A tyrosine just past the end of a helix is the landmark of this site on a MIP18 family-like domain-containing protein from Chloroflexota. The binder modelled against it is a nanobody.

Target sequence: MNTRDVEQKLRHVIDPELGIDIVSLGLVYGIEVEGEDVHIAMTTTSPQCPMGEALVGMVESVLEYGERDGTTSVEVVFDPPWDVRMADMAALRQLGLVPR

Starting nanobody: QVQLAESGGGLVQAGGSLRLSCAASGRIEDFFLMGWFRQAPGKERDFVAGIIWIGDTTYYADSVKGRFTITRDNYKNTLYLQMDSLKPEDTAVYYCKGDYLDYSLGRLTDVWGQGTLVTVSS

Predicted complex (target, then binder):
Amino acid sequence: MNTRDVEQKLRHVIDPELGIDIVSLGLVYGIEVEGEDVHIAMTTTSPQCPMGEALVGMVESVLEYGERDGTTSVEVVFDPPWDVRMADMAALRQLGLVPR
Amino acid sequence: QVQLAESGGGLVQAGGSLRLSCAASGRIEDFFLMGWFRQAPGKERDFVAGIIWIGDTTYYADSVKGRFTITRDNYKNTLYLQMDSLKPEDTAVYYCKGDYLDYSLGRLTDVWGQGTLVTVSS
């Protein structure tokens, strides 16, 4: 499993408040793959996000799902703070923050 | 507390078919991932098939691709595993698993059923 495969799996993790996947929102700050082991650096929309633990659980679940023997680790970071402008253009349009 | 209960296991001849059901006590759409796992005697519990609640994306172990089909029915609050072209190697206890999204606690909770035995005779 490579970084691209990991990214595609993470696109199934939908932020429950915004309804957009965490990759398109720019919440995934880093993906490291070492053999079968995967490390994710991610953030939430704010440090007080009530669904932060659930998001981490979803990331862990989607990456451990299937026939993989490696480990998954997730680090939640708040530096730099997330800003909605980190979202990709499609996500910004879905949020109504840019013209079509 | 959300619970899962499997049914539909039994004895079947090789080449035959069987459908497993997994009834949920809570809303099935509140699960992030649901799936089927199996454990043959003397072996580890292995992944069989899974489904993601958003977009109904499905995943299968290579050993069951093209023979097994996972579906869910939100109306009946039930997950299914249709097993066709069964082989003696498919003999195992089959477990339903759900990753339940608890909005009130803000976390994901693993829920497992108790298992149902499938025996495939040659």

All structures and all shifts in binding described here come from computation, not experiment. Numbering runs sequentially along each chain rather than by an antibody scheme, and residues belong to the binder unless marked as the target's.

At the start, Leu33 and Phe47 rest against that tyrosine, target Tyr65. CDR2 faces target His12, while CDR3 lies along the helix bearing target Met58. Each variant is compared with the parent sequence, meaning the best design so far.

Once p.Phe32Tyr, p.Ile51Val and p.Leu101Phe are introduced, the nanobody is predicted to bind far more weakly. In the parent sequence, Phe32 of CDR1 nestles among target His12, Val13, Met58 and Val62, Leu101 of CDR3 meets target Met51 and Met58, and Ile51 has no lasting contact. The variant has no reliable placement. Crowding near target Met58 is plausible, but no single change can be blamed.

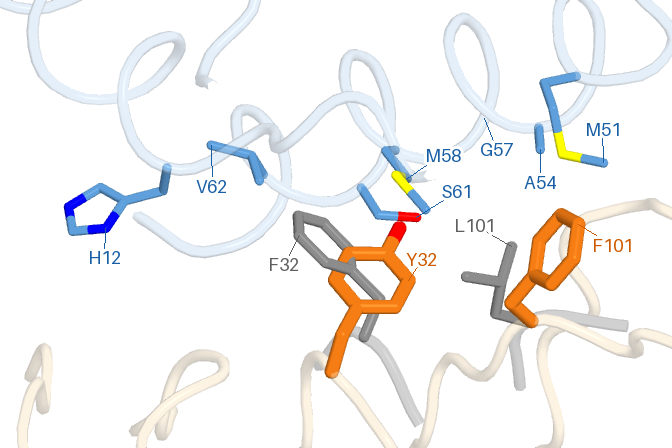
Changes p.Phe32Tyr and p.Leu101Phe near target His12, Met51 and Met58, with old side chains gray, new ones orange and target residues blue. Throughout, dashed lines are the polar contacts of just the one model drawn; a bond that most other predictions lack is treated as absent in the text.

Against the target, p.Phe32Leu makes for a far worse predicted binder. No dependable binding mode remains. Leucine is still hydrophobic, so this patch probably needs the size or flat shape of the ring as well.

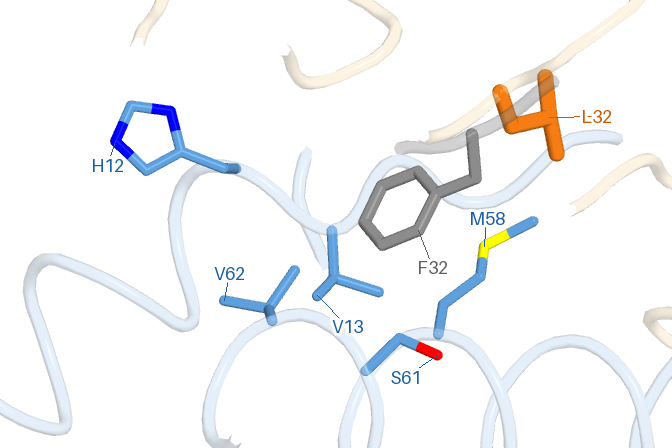
Change p.Phe32Leu among target His12, Val13, Met58 and Val62.

The variant with p.Glu29Asp and p.Leu33Ile gains predicted affinity and becomes the parent sequence. Neither acid at CDR1 position 29 holds a contact. Leu33 touched only target Tyr65, whereas Ile33 also reaches target Ser61 and Val62. Meanwhile Phe32 picks up target Ser61, and Ile54 slips from target Ile14. Branching nearer the backbone may suit the helix surface, though the two changes are not separated.

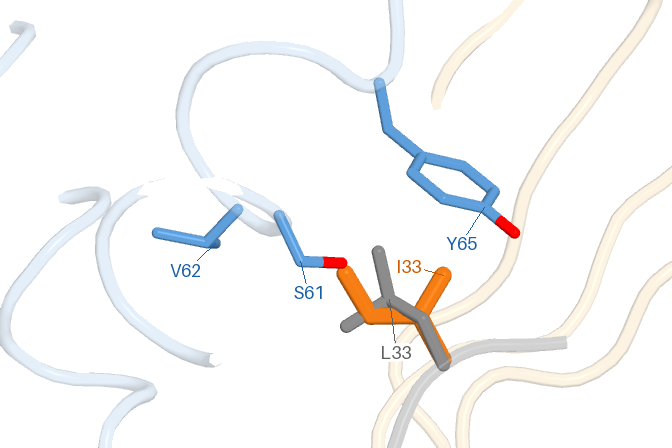
Change p.Leu33Ile beside target Ser61, Val62 and Tyr65.

With p.Lys97Val, p.Arg107His and p.Leu108Trp introduced in CDR3, modelled binding becomes much weaker. Beforehand, Lys97 grazes target Tyr65, Arg107 lies against target Glu53, and Leu108 covers target Gly57 and Met58. Afterwards the complex is too uncertain to read. Tryptophan may be too bulky against the helix, or the lost positive charges may matter on this acidic target.

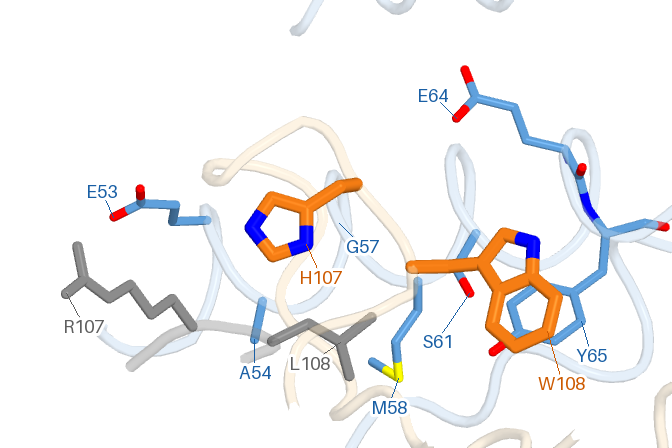
Changes p.Leu108Trp and p.Arg107His, laid onto the earlier design's pose, near target Glu53, Gly57 and Met58.

The change p.Phe32Met makes for a much poorer binder in the prediction. The ring's contacts, from target His12 across to Val62, give way to no trustworthy arrangement. A flexible nonpolar chain apparently cannot stand in for a rigid ring.

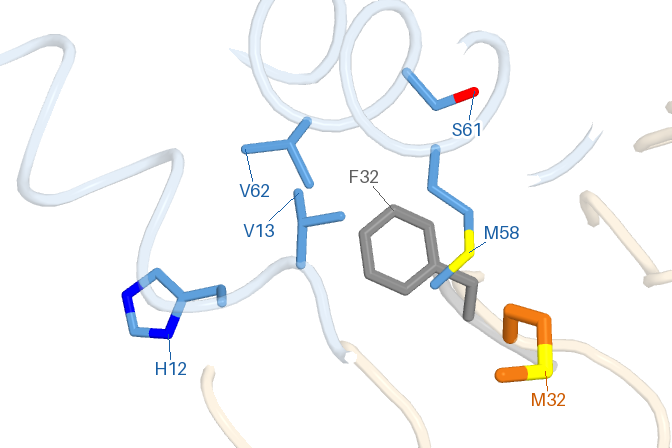
Change p.Phe32Met facing target His12, Met58, Ser61 and Val62.

Variant p.Phe32Thr brings a large loss of predicted affinity. Again the nanobody cannot be placed reliably. Small and partly polar, threonine would probably leave target Val13, Met58 and Val62 poorly covered.

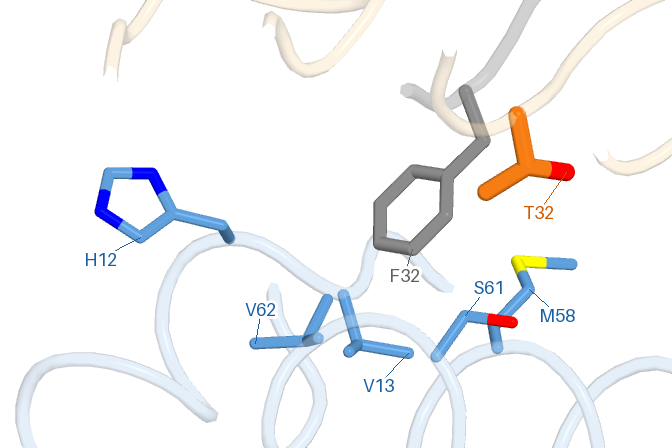
Change p.Phe32Thr with target Val13, Met58 and Val62.

Once p.Ile52Asn enters CDR2, the nanobody is expected to bind far more weakly. Ile52 presses against target His12, which asparagine only brushes. Thr57 also loses target His12 and Phe37 loses target Tyr65, although Tyr59 gains target Tyr65 and Tyr103 gains target Pro16. The histidine ring seems to need a nonpolar neighbour here.

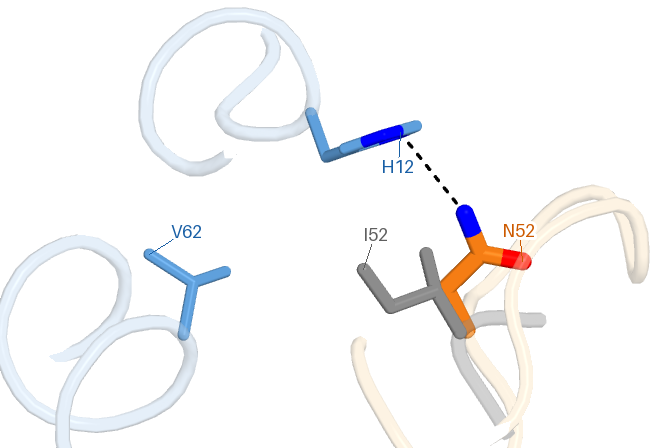
Change p.Ile52Asn near target His12 and Val62.

Against the target, p.Ile33Trp makes for a far worse computed binder. Isoleucine fits among target Ser61, Val62 and Tyr65, while the variant finds no convincing fit. The indole may simply be too large for that space.

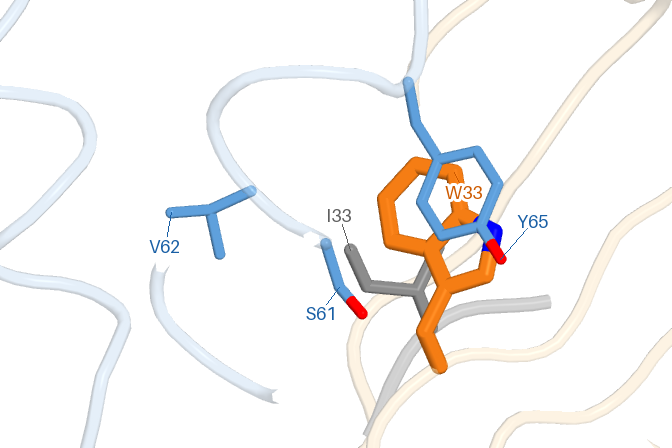
Change p.Ile33Trp next to target Ser61, Val62 and Tyr65.

Variant p.Gly55Asp yields a gain in predicted affinity and is carried forward. Glycine at this CDR2 position has no stable contact, but aspartate hydrogen-bonds to target His12. A carboxylate is a natural partner for a histidine NH, and since the change stands alone, that bond is the likely explanation.

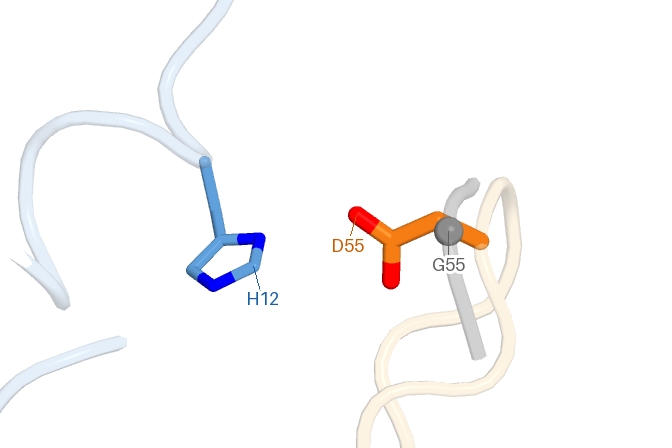
Change p.Gly55Asp beside target His12.

Once p.Leu101Ile and p.Arg107Tyr are introduced, predicted binding is neither clearly tighter nor weaker, and the parent sequence stays. Position 101 still leans on target Met58, and position 107 only skims target Glu53 and Ala54 with either side chain. An aliphatic swap and a peripheral replacement seem tolerable together.

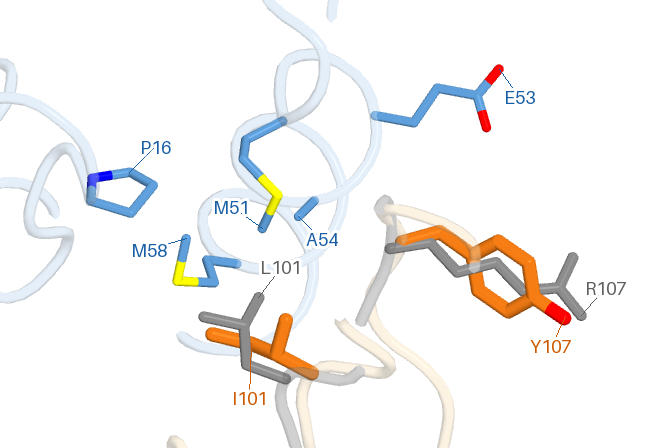
Changes p.Leu101Ile and p.Arg107Tyr near target Glu53, Ala54 and Met58.

Together, p.Thr57Asn and p.Leu108Tyr make for a worse predicted binder. Position 57 keeps touching target His12. Tyr108 retains leucine's contacts and hydrogen-bonds to target Ser61, while Lys97 gains a backbone hydrogen bond with target Tyr65 and Asp99 settles against target Ser61. However, the bond between the backbones of Gly106 and target Ala54 disappears, perhaps because the larger ring shifts CDR3. Added contacts need not mean improvement.

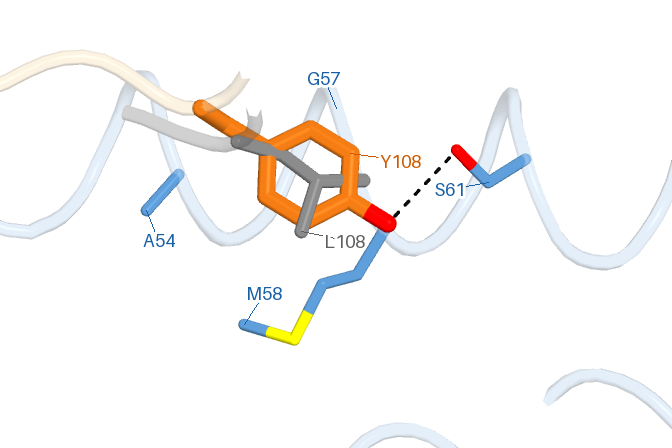
Change p.Leu108Tyr along target Ala54, Gly57, Met58 and Ser61.

The variant combining p.Ile33Val, p.Lys97Leu and p.Gly98Gln shows a steep loss of predicted affinity. All three original residues adjoin target Tyr65, Gly98 only faintly. Disturbing the tyrosine's surroundings may be the cause, but there is no credible new complex to inspect.

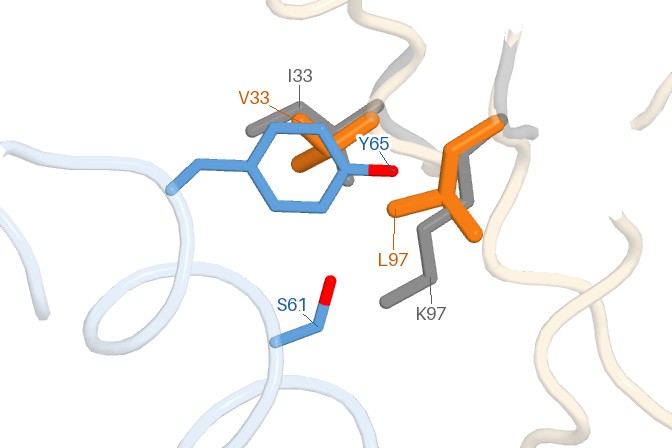
Changes p.Ile33Val and p.Lys97Leu, laid onto the earlier design's pose, with target Ser61 and Tyr65.

After p.Tyr59Phe, p.Lys97Arg and p.Leu108Asp are introduced, the nanobody is modelled to bind about as tightly as before, and none is kept. Position 59 stays against target Lys9. Arg97 adds a salt bridge to target Glu64 and hydrogen bonding to target Tyr65, and Asp108 bonds to target Ser61 while preserving leucine's contacts. Yet Asp55 loses its bond to target His12 and Phe32 leaves target Ser61, so gains and losses may cancel.

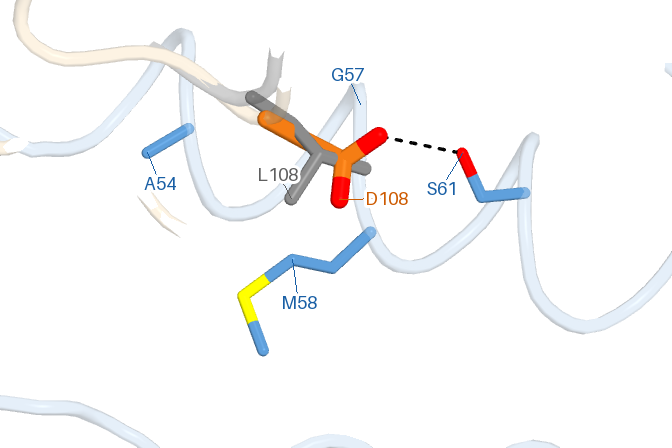
Change p.Leu108Asp over target Gly57, Met58 and Ser61.

Against the target, p.Phe32Gln, p.Tyr59Leu and p.Leu108Tyr make for a worse binder by prediction. Of the ring's partners, Gln32 retains only target Met58. Leu59 abandons target Lys9, and Asp110 comes near the like-charged target Glu64. Tyr108 again bonds to target Ser61 as Gly106 loses target Ala54, a recurrence suggesting that tyrosine displaces the loop.

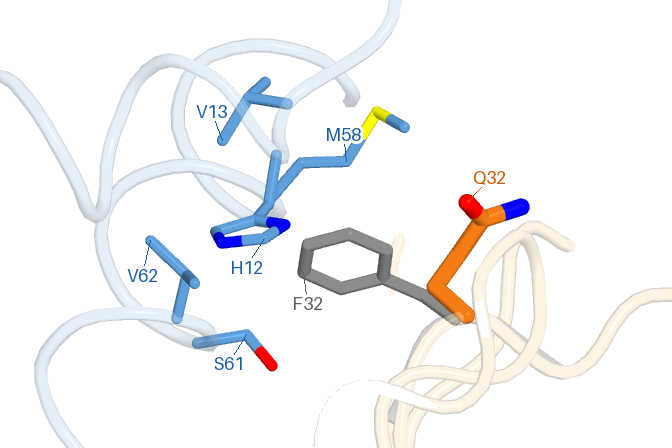
Change p.Phe32Gln amid target Val13, Met58, Ser61 and Val62.

For the variant with p.Ile33Phe, p.Gly106Met and p.Arg107Ile, predicted affinity falls sharply. Phe33 still meets target Tyr65, and Ile107 sits more firmly on target Glu53. Met106 reaches target Pro50 and Met51 but lacks glycine's backbone bond to target Ala54. That loss or the bulk at position 33 could contribute, though the contacts do not explain so large a drop.

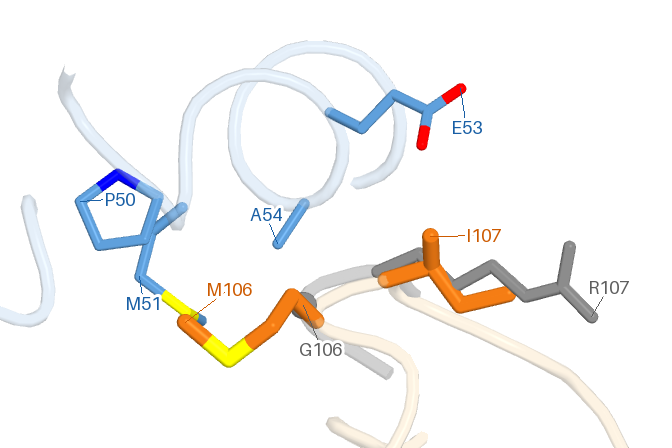
Changes p.Gly106Met and p.Arg107Ile by target Pro50, Met51, Glu53 and Ala54.

Once p.Phe32Ile, p.Asp55Glu and p.Gly98Arg are in place, computed binding becomes far weaker. They remove the ring, lengthen the acid that bonds to target His12, and put a long charged side chain near target Tyr65. No reliable complex emerges. The single changes at position 32 suggest that losing the ring could suffice.

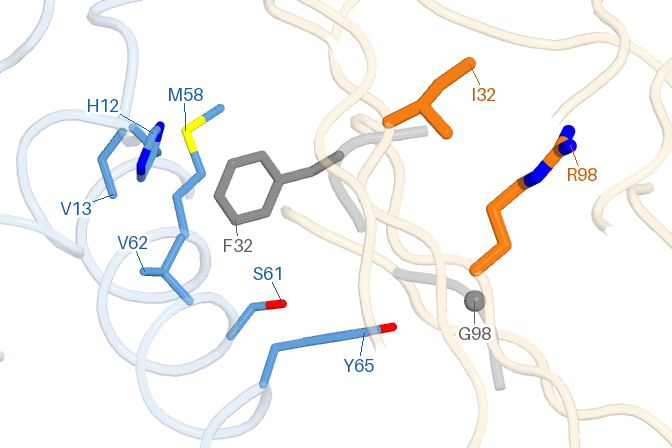
Changes p.Phe32Ile and p.Gly98Arg near target Met58, Val62 and Tyr65.

On its own, p.Gly98Leu makes for a better predicted binder and joins the parent sequence. Glycine lightly touches target Tyr65, and leucine has no persistent target contact, so the interface does not explain the gain. Leucine might steady the base of CDR3.

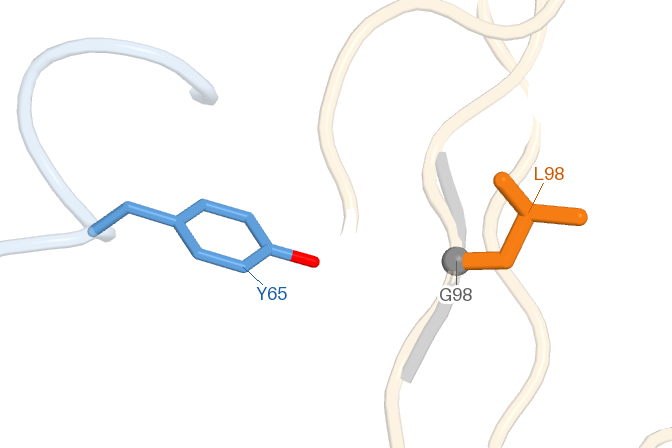
Change p.Gly98Leu shown with target Tyr65.

The variant with p.Ile54Arg, p.Leu101Val and p.Asp110Thr gains predicted affinity, and all three are carried forward. Arg54 lies against target Ile14, which isoleucine scarcely reached, and Val101 keeps target Met58. Position 110 holds no contact before or after. Arginine's reach may help, as may a more positive binder facing an acidic target, but the credit cannot be divided.

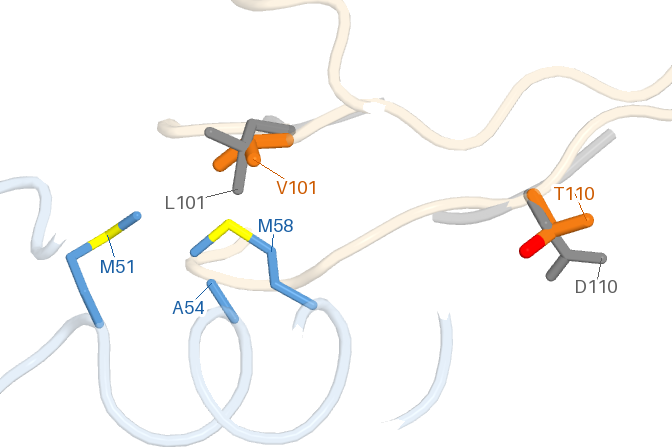
Changes p.Leu101Val and p.Asp110Thr with target Met51, Ala54 and Met58.

Once p.Val101Ile and p.Gly106Thr are introduced, expected binding is about the same, and the parent sequence stands. Position 101 remains on target Met58. Thr106 trades the backbone bond with target Ala54 for contact with target Met51, so that bond appears not to be indispensable.

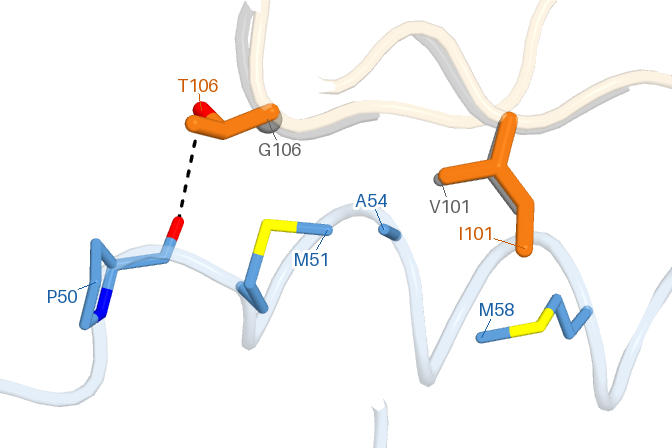
Changes p.Gly106Thr and p.Val101Ile near target Met51, Ala54 and Met58.

The best design overall carries p.Glu29Asp, p.Leu33Ile, p.Ile54Arg, p.Gly55Asp, p.Gly98Leu, p.Leu101Val and p.Asp110Thr. It is predicted to bind far better than the start, with a confidently modelled interface.

Final nanobody: QVQLAESGGGLVQAGGSLRLSCAASGRIDDFFIMGWFRQAPGKERDFVAGIIWRDDTTYYADSVKGRFTITRDNYKNTLYLQMDSLKPEDTAVYYCKLDYVDYSLGRLTTVWGQGTLVTVSS

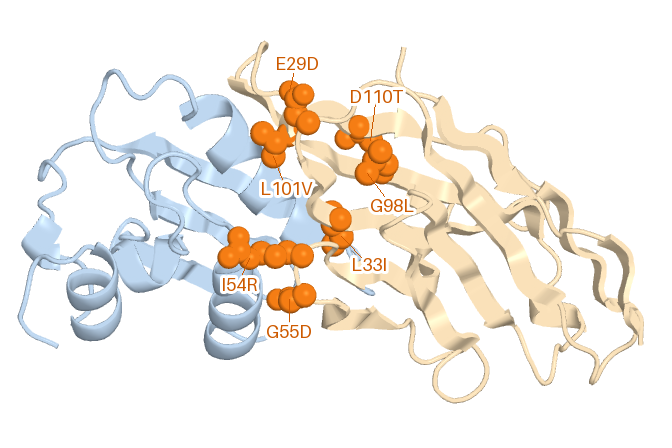
The whole final complex, with the target pale blue, the binder pale orange and side chains that differ from the start as orange spheres.

The predictions favor a hydrophobic centre with well-placed polar partners around it. Phenylalanine at position 32 covers target Met58, Ser61 and Val62, and every variant replacing it fares worse. Target His12 is best served by nonpolar Ile52 beside hydrogen-bonding Asp55. Target Tyr65 is surrounded by Ile33, Phe37, Phe47 and Lys97, with Asp99 hydrogen-bonding to it and to target Ser61.

The predictions also favor leucine at 98 and a modest aliphatic residue at 101, and they accommodate arginine at 54. Leu108 covers target Gly57 and Met58 while leaving Gly106 bonded to the helix. They argue against tryptophan at 33 and asparagine at 52 and, less certainly because other changes came along, against phenylalanine at 33 and large aromatic rings at 108.